Side-chain replacements in a minibinder against a MerR-type helix-turn-helix protein

The target, an HTH merR-type domain-containing protein from the Terrabacteria group, possibly one domain of a longer chain: MIIGEFSRLTGISAYTLRYYEKKGLLHVERDGAGRRDYREADVEWVKFIKRLKDTGMLLRDIRHYSDLRYQGDKTMEERMELLVRHRRTVVEEQRKWAEYLENLDDKIEIYRERIDGGRG

The starting binder, 71 residues long: GKKKSLKELAKEALEALEKNGDIARFEEYLEEIARNHGGSEEAEKIHFALMDKQLEKMAEIQEERKKLFSQ

Co-folded model of the target and the binder:
Amino acid sequence: MIIGEFSRLTGISAYTLRYYEKKGLLHVERDGAGRRDYREADVEWVKFIKRLKDTGMLLRDIRHYSDLRYQGDKTMEERMELLVRHRRTVVEEQRKWAEYLENLDDKIEIYRERIDGGRG
Amino acid sequence: GKKKSLKELAKEALEALEKNGDIARFEEYLEEIARNHGGSEEAEKIHFALMDKQLEKMAEIQEERKKLFSQ
């Protein structure tokens, strides 16, 4: 499918898709007219690239994962290990945010009690 | 209001990212560049440079968080 259709399908702008191609994260073939020809399998792959980026994976690690992925099934264990390492980072951030939320809730409850008691 | 040039959008995107850490607003500026200046080589180069800056800023934010919470 051409870039405009792929962009609408994935919700990822054409510039971002070209950026992924430029950085080697997404390999894109050309059709007989020289236009980018995206495959349906690329839909889930670019959505995954975006999730890795949005969860804070460094570009060099996303590129390393992509290079391994394009080598095929022989790198499956190495790719899993990269994701397990990234998962640890995400879990740590999640724990910190849960702590922040608990502290925020405690503060809100103090204010609620003072407001209700003052109106009593 | 006034329509914004490519340079003005890029400057505002960088301010949102560098001064405020406002990733959502930064991405709105990227979408506006793609919508209003799409098809130009200059706009593509600027968009790519802005995405490089976003990734650099996210790495800096993560490093700062590690220092704050390693006490």

The site lay across several parts of the target. A helical stretch just after S13 presented Y15, T16, R18, Y19, K22 and K23. Helical K53 led into a loop containing G56, M57 and L58, followed by L59 and R60. A further helical patch held T89, E92, E93, K96 and Y100. All structures and effects described here were computed, by comparing predicted interfaces, and none was measured. The starting binder could not be placed on the target with confidence.

Trial 1 made the replacement S70->G near the end of the binder's third helix, where the serine had no assignable contacts. Predicted affinity was essentially unchanged. The binding mode remained uncertain, and the starting sequence stayed the best design so far.

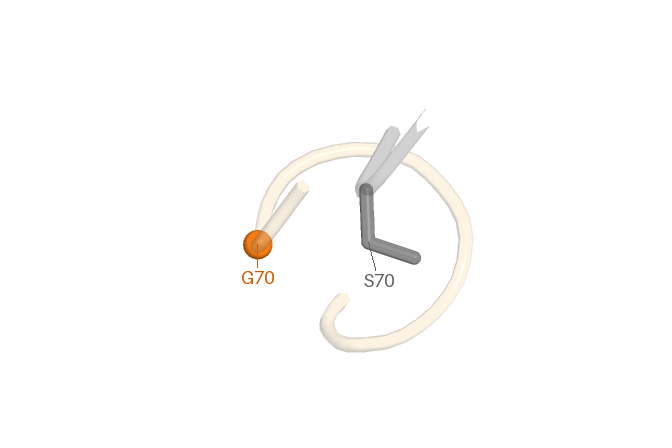
S70->G, with the old binder laid onto the new pose and no target residue near enough to draw; close-ups show the old side chain in gray, the new in orange and the target in blue. Each close-up shows one of several predicted models, with close polar atoms joined by dashes; the discussion ignores those that don't recur across predictions.

Trial 2 combined A34->D in the binder's second helix with A43->I in its third, neither alanine having a known partner. The pair was expected to reduce affinity and was dropped. With no reliable pose before or after, the loss could not be traced to either replacement.

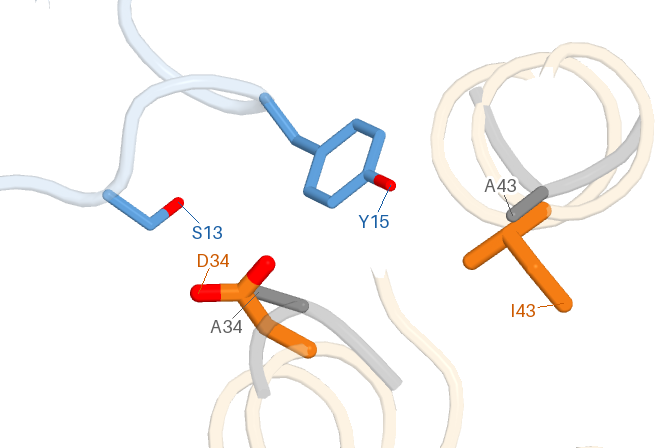
A34->D and A43->I, with target S13 and Y15.

Trial 3 tested E44->H in the third helix, exchanging an acid of unknown contacts for a mostly neutral ring. Expected affinity fell, and E44 was retained. The binder's placement was still too uncertain to show why.

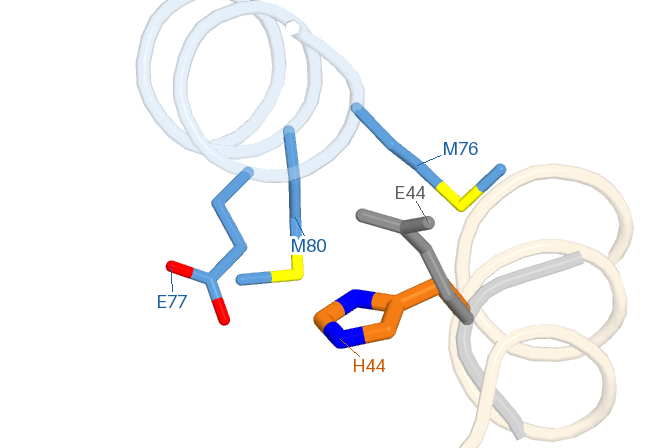
E44->H, with the old binder laid onto the new pose and target M76, E77 and M80 drawn.

Trial 4 introduced H37->I and G38->F in the loop between the second and third helices, where no contacts could yet be assigned. These were expected to reduce affinity and were discarded. Bulky hydrophobic residues can hinder a turn, particularly in place of glycine, but the still unsettled pose offered no evidence for that.

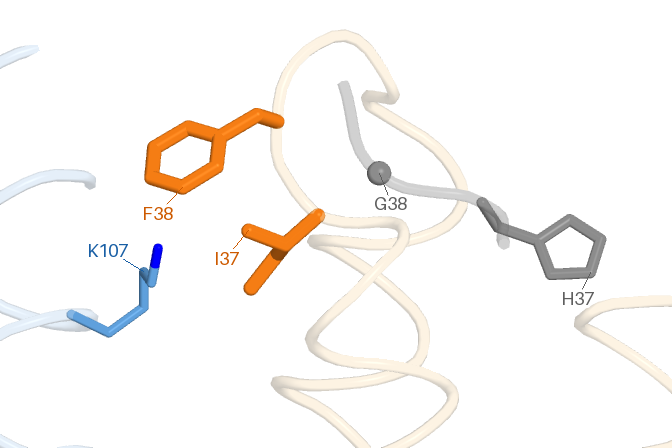
H37->I and G38->F, with the old binder laid onto the new pose and target K107 drawn.

Trial 5 made H47->F in the third helix, where the histidine likewise had no established partner. This was expected to enhance affinity, and the variant became the best design so far. The binder now took up a credible pose, with F47 lying against target Y15. A nonpolar ring is easier to bury than histidine, which probably helped it anchor the helix against the tyrosine.

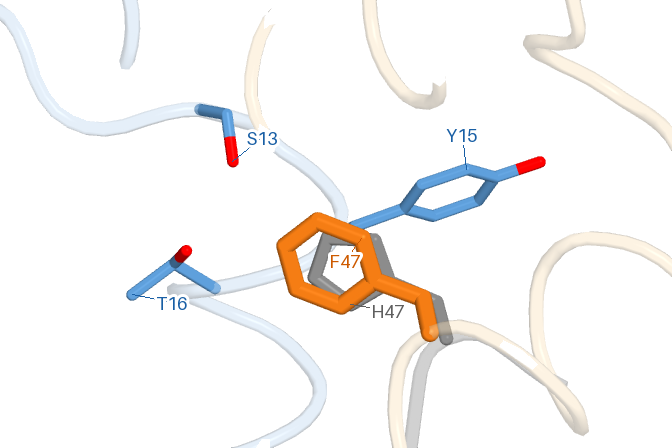
H47->F, with target S13, Y15 and T16.

Trial 6 added L55->E farther along the third helix, where the leucine had rested against target Y19 and L59. A large enhancement of affinity was predicted, and E55 was carried forward with F47. The glutamate lay against target L58 and L59 and hydrogen-bonded to the backbone of L59 and R60, while binder A59 gained contact with target L58. Backbone NH groups at the start of a helix often lack partners, and a carboxylate can cap them. That probably explained why an acid suited this seemingly hydrophobic spot.

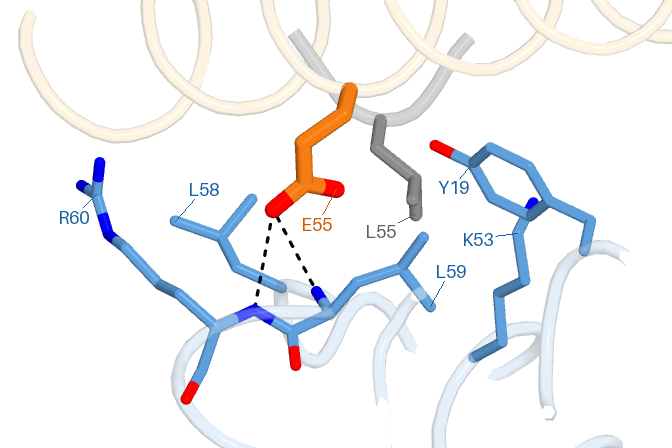
L55->E, with target Y19, K53, L58, L59 and R60.

Trial 7 tried R65->F late in the third helix, where the arginine formed a salt bridge with target E93. The replacement was expected to reduce affinity, so R65 stayed. The phenylalanine found no lasting contact, and it seemed that a charge pair had been given up for nothing in return.

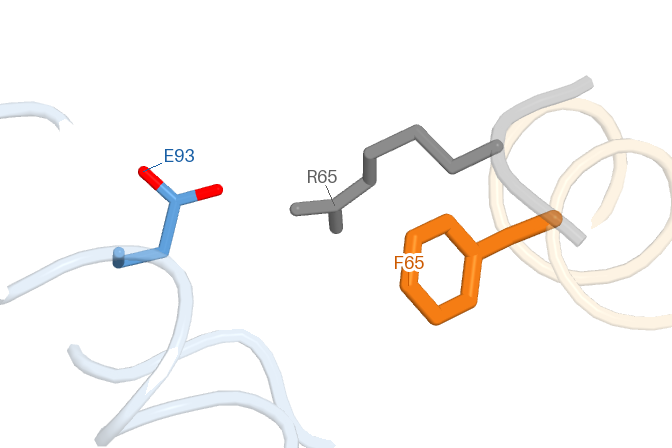
R65->F, with target E93.

Trial 8 paired M58->R with Q62->H in the third helix. Binder M58 had only grazed target L58, whereas Q62 had leaned on that leucine and hydrogen-bonded to the backbone of target G56. Together the replacements were expected to enhance affinity, and both joined the best design so far. R58 lay along target K53 and hydrogen-bonded to the backbone of K53 and M57. H62 kept the contact with L58 but not the bond to G56. Binder R65 and F69 settled against target E93, while E55 lost its contact with L58 and its bond to R60. Arginine's ability to donate hydrogen bonds to exposed carbonyls was a plausible source of the gain, although neither replacement was tested alone.

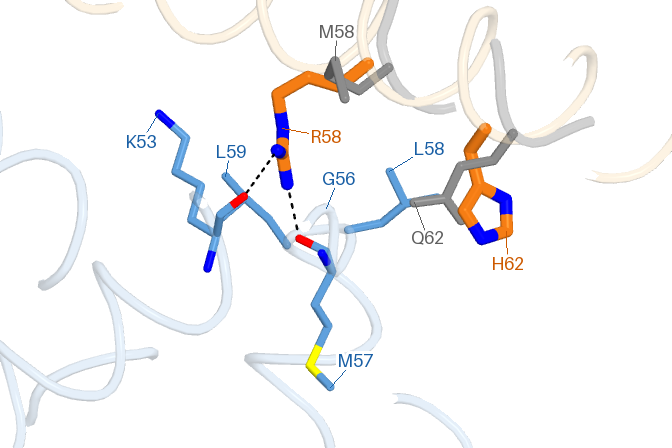
M58->R and Q62->H, with target K53, G56, M57, L58 and L59.

Trial 9 made E55->I, at the glutamate that touched target L59 and hydrogen-bonded to its backbone. Predicted affinity dropped sharply, and E55 was kept. The isoleucine contacted Y19 and L59, as the original leucine had, but could form no side-chain hydrogen bond. Binder R58 also lost its bond to M57, and like charges came close, binder E27 to target D54 and binder R58 to target K53. Hydrophobic contact apparently could not substitute for the backbone bond.

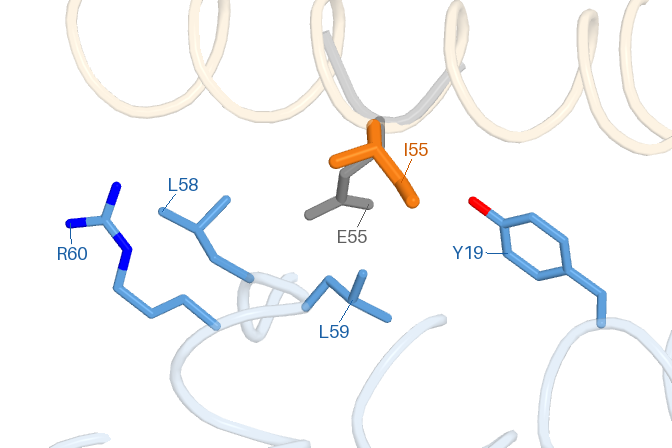
E55->I, with target Y19, L58, L59 and R60.

Trial 10 tested F48->Y in the third helix, whose phenylalanine sat against target R18, Y19 and K22. The added hydroxyl was expected to reduce affinity and was not adopted. The tyrosine had the same partners, and binder E44 gained packing against R18, so the contacts did not explain the decline. The hydroxyl may have been costly to accommodate without a hydrogen-bond partner.

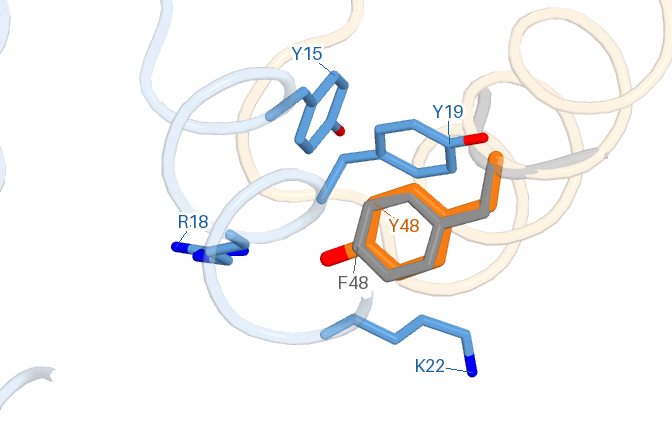
F48->Y, with target Y15, R18, Y19 and K22.

Trial 11 made E12->Q in the binder's first helix, at a residue with no persistent target contact. No real change in affinity was expected, and the best design so far stood. The glutamine also stayed clear of the target, so the charge here seemed unimportant.

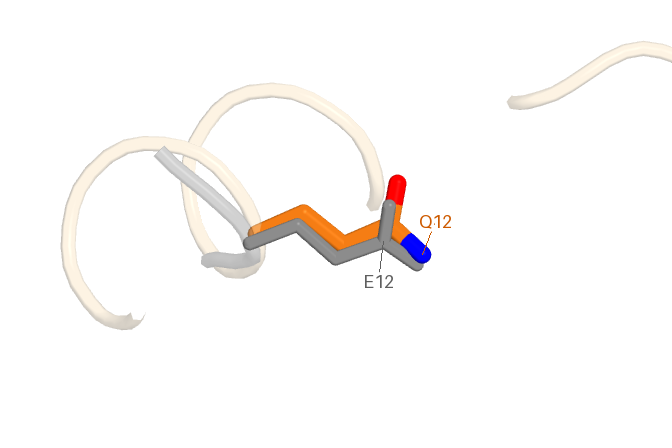
E12->Q, with no target residue close enough to draw.

Trial 12 introduced G1->S at the binder's N-terminus, which did not engage the target. The predicted effect on affinity was negligible, and G1 remained. The serine found no partner either, as was reasonable for a free chain end.

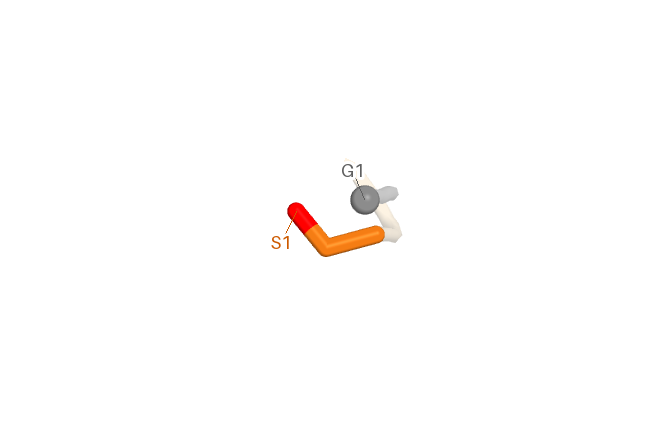
G1->S, with no target residue in range.

Trial 13 tried R58->D, where the arginine lay along target K53 and bonded to the backbone of K53 and M57. This was expected to reduce affinity greatly and was rejected. The aspartate only brushed target L58, and binder Q54 lost its hydrogen bond to K53. An acid might have seemed a good match for a nearby lysine, but no salt bridge formed. The position probably needed a long hydrogen-bond donor for the backbone carbonyls, which neither aspartate nor the original methionine supplied.

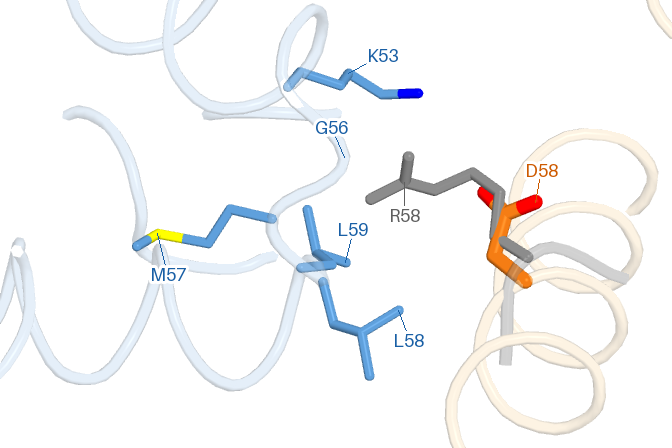
R58->D, with target K53, G56, M57, L58 and L59.

Trial 14 made M51->A in the third helix, where the methionine rested on target Y19. Expected affinity held about level, and M51 was left in place. The alanine still reached Y19, suggesting that the helix ran close enough for a methyl group to suffice.

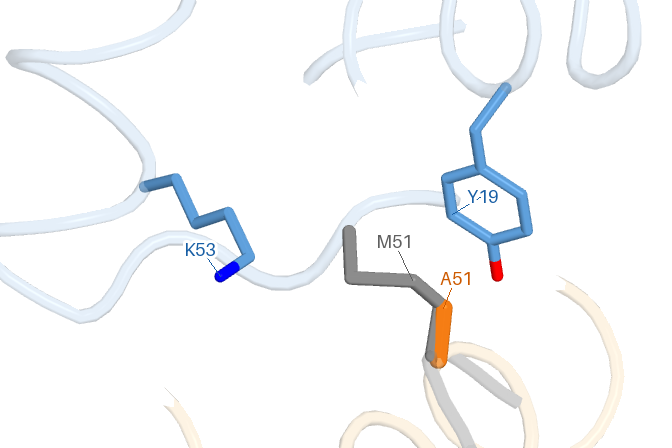
M51->A, with target Y19 and K53.

Trial 15 combined S5->A in the binder's opening loop with E18->L in its first helix, both at positions without steady target contact. Affinity was predicted to stay much the same, and neither was carried forward. The new residues also lay outside the interface, which probably accounted for the indifference.

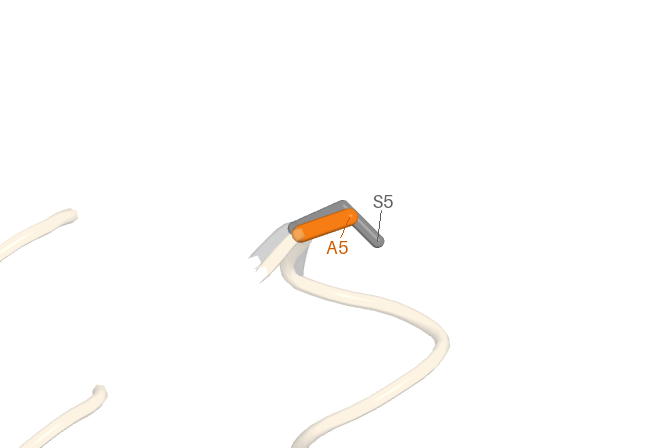
S5->A, with no target residue close enough to draw.

Trial 16 tested F69->L near the binder's C-terminus, where the ring lay across target E92, E93 and K96. It was expected to leave affinity about where it was, so F69 stayed. The leucine touched only E92, and binder R58 and R65 came near the like charges of target K53 and K96, respectively. The ring's wider contact at this edge of the site apparently added little.

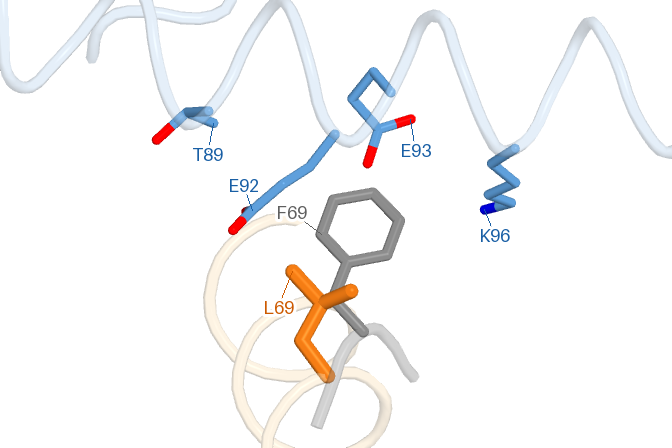
F69->L, with target T89, E92, E93 and K96.

Trial 17 made E55->R, reversing the charge of the residue that touched target L59 and bonded to its backbone. A steep reduction in affinity was expected, and the variant was discarded. The binder could no longer be placed reliably, so no new contacts could be read. Arginine cannot accept a hydrogen bond from a backbone NH, and nearby target R60 may also have repelled it.

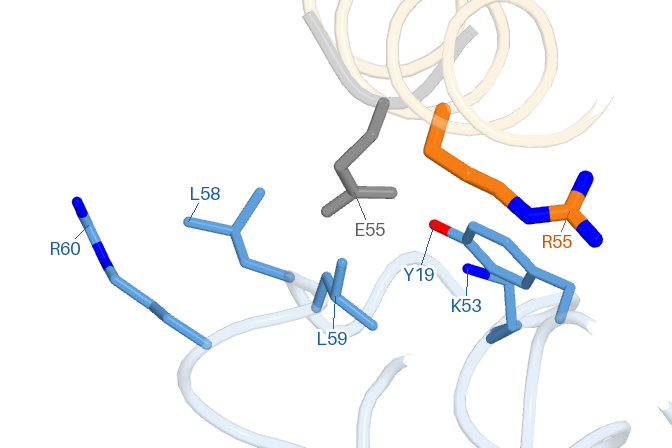
E55->R, with target Y19, K53, L58, L59 and R60.

Trial 18 paired G38->P in the loop before the third helix with L50->Y within that helix. G38 had made only glancing contact with target Y15, and L50 had no steady target partner. The combination was expected to reduce affinity substantially and was dropped. Neither new residue engaged the target, but the backbone of binder H37, G39 and S40 lost its hydrogen bonds to Y15. Binder L30 met Y15 instead, and R58 came close to the like charge of target K53. Either a stiffer loop or a bulkier residue at 50 could have caused the rearrangement.

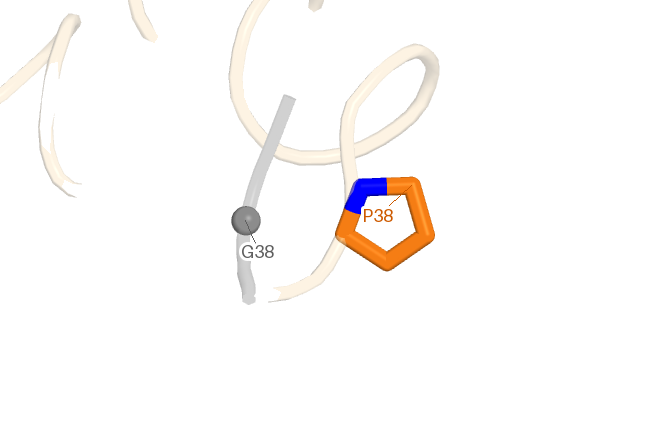
G38->P, with the old binder laid onto the new pose and no target residue near enough to draw.

Trial 19 combined L50->Y with K67->V, both at third-helix positions lacking steady target contact. Predicted affinity fell a long way, and the best design so far was retained. The new side chains stayed off the target, yet the same loop bonds to Y15 vanished, L30 again met Y15, and R58 again approached the charge of K53. Binder E27 gained a hydrogen bond to target S13. The recurring pattern pointed to the shared L50->Y, perhaps through altered packing within the binder, though it was never tested alone.

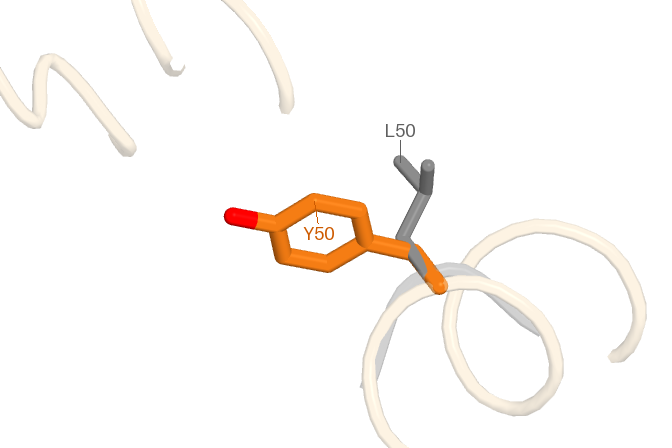
L50->Y, with no target residue close enough to draw.

The best design overall came from trial 8 and carried H47->F, L55->E, M58->R and Q62->H. It had a confidently modelled interface and was expected to have far higher affinity than the start.

Its sequence was: GKKKSLKELAKEALEALEKNGDIARFEEYLEEIARNHGGSEEAEKIFFALMDKQEEKRAEIHEERKKLFSQ

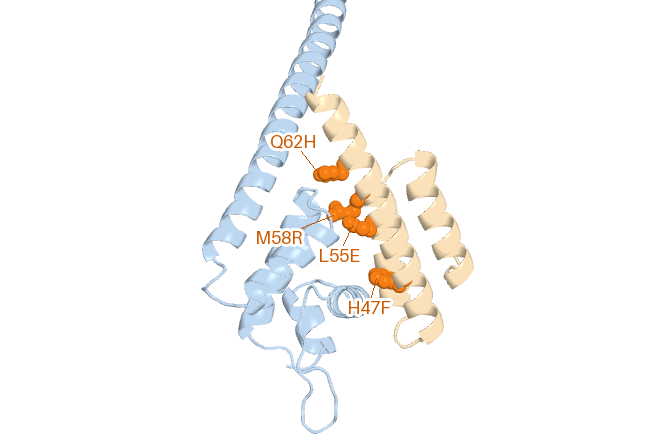
The final complex, with the target in pale blue, the binder in pale orange and the side chains that differ from the start as orange spheres.

The predictions favored a binder that laid one long helix across the site, combining aromatic packing with hydrogen bonds to the target's backbone. Phenylalanine was preferred at binder position 47, against target Y15 and T16, and at 48, against R18, Y19 and K22. Position 55 favored glutamate, bonded to the backbone of target L59. Position 58 favored arginine, reaching the backbone of target K53 and M57, and was accompanied by H62 against target L58. The final model also placed binder A43 and the loop backbone of H37, G39 and S40 against target Y15. Salt bridges joined binder E27, E44, D52 and R65 to target K53, R18, K23 and E93, respectively.

Smaller hydrophobic residues were tolerated at binder positions 51 and 69, and the replacements at 1, 5, 12 and 18 mattered little. The predictions argued against a hydrophobic or basic residue at 55, aspartate at 58, tyrosine at 48 and phenylalanine in place of R65. They also disfavored changes that pulled the binder's loop off target Y15, probably including tyrosine at 50, even though that position did not touch the target.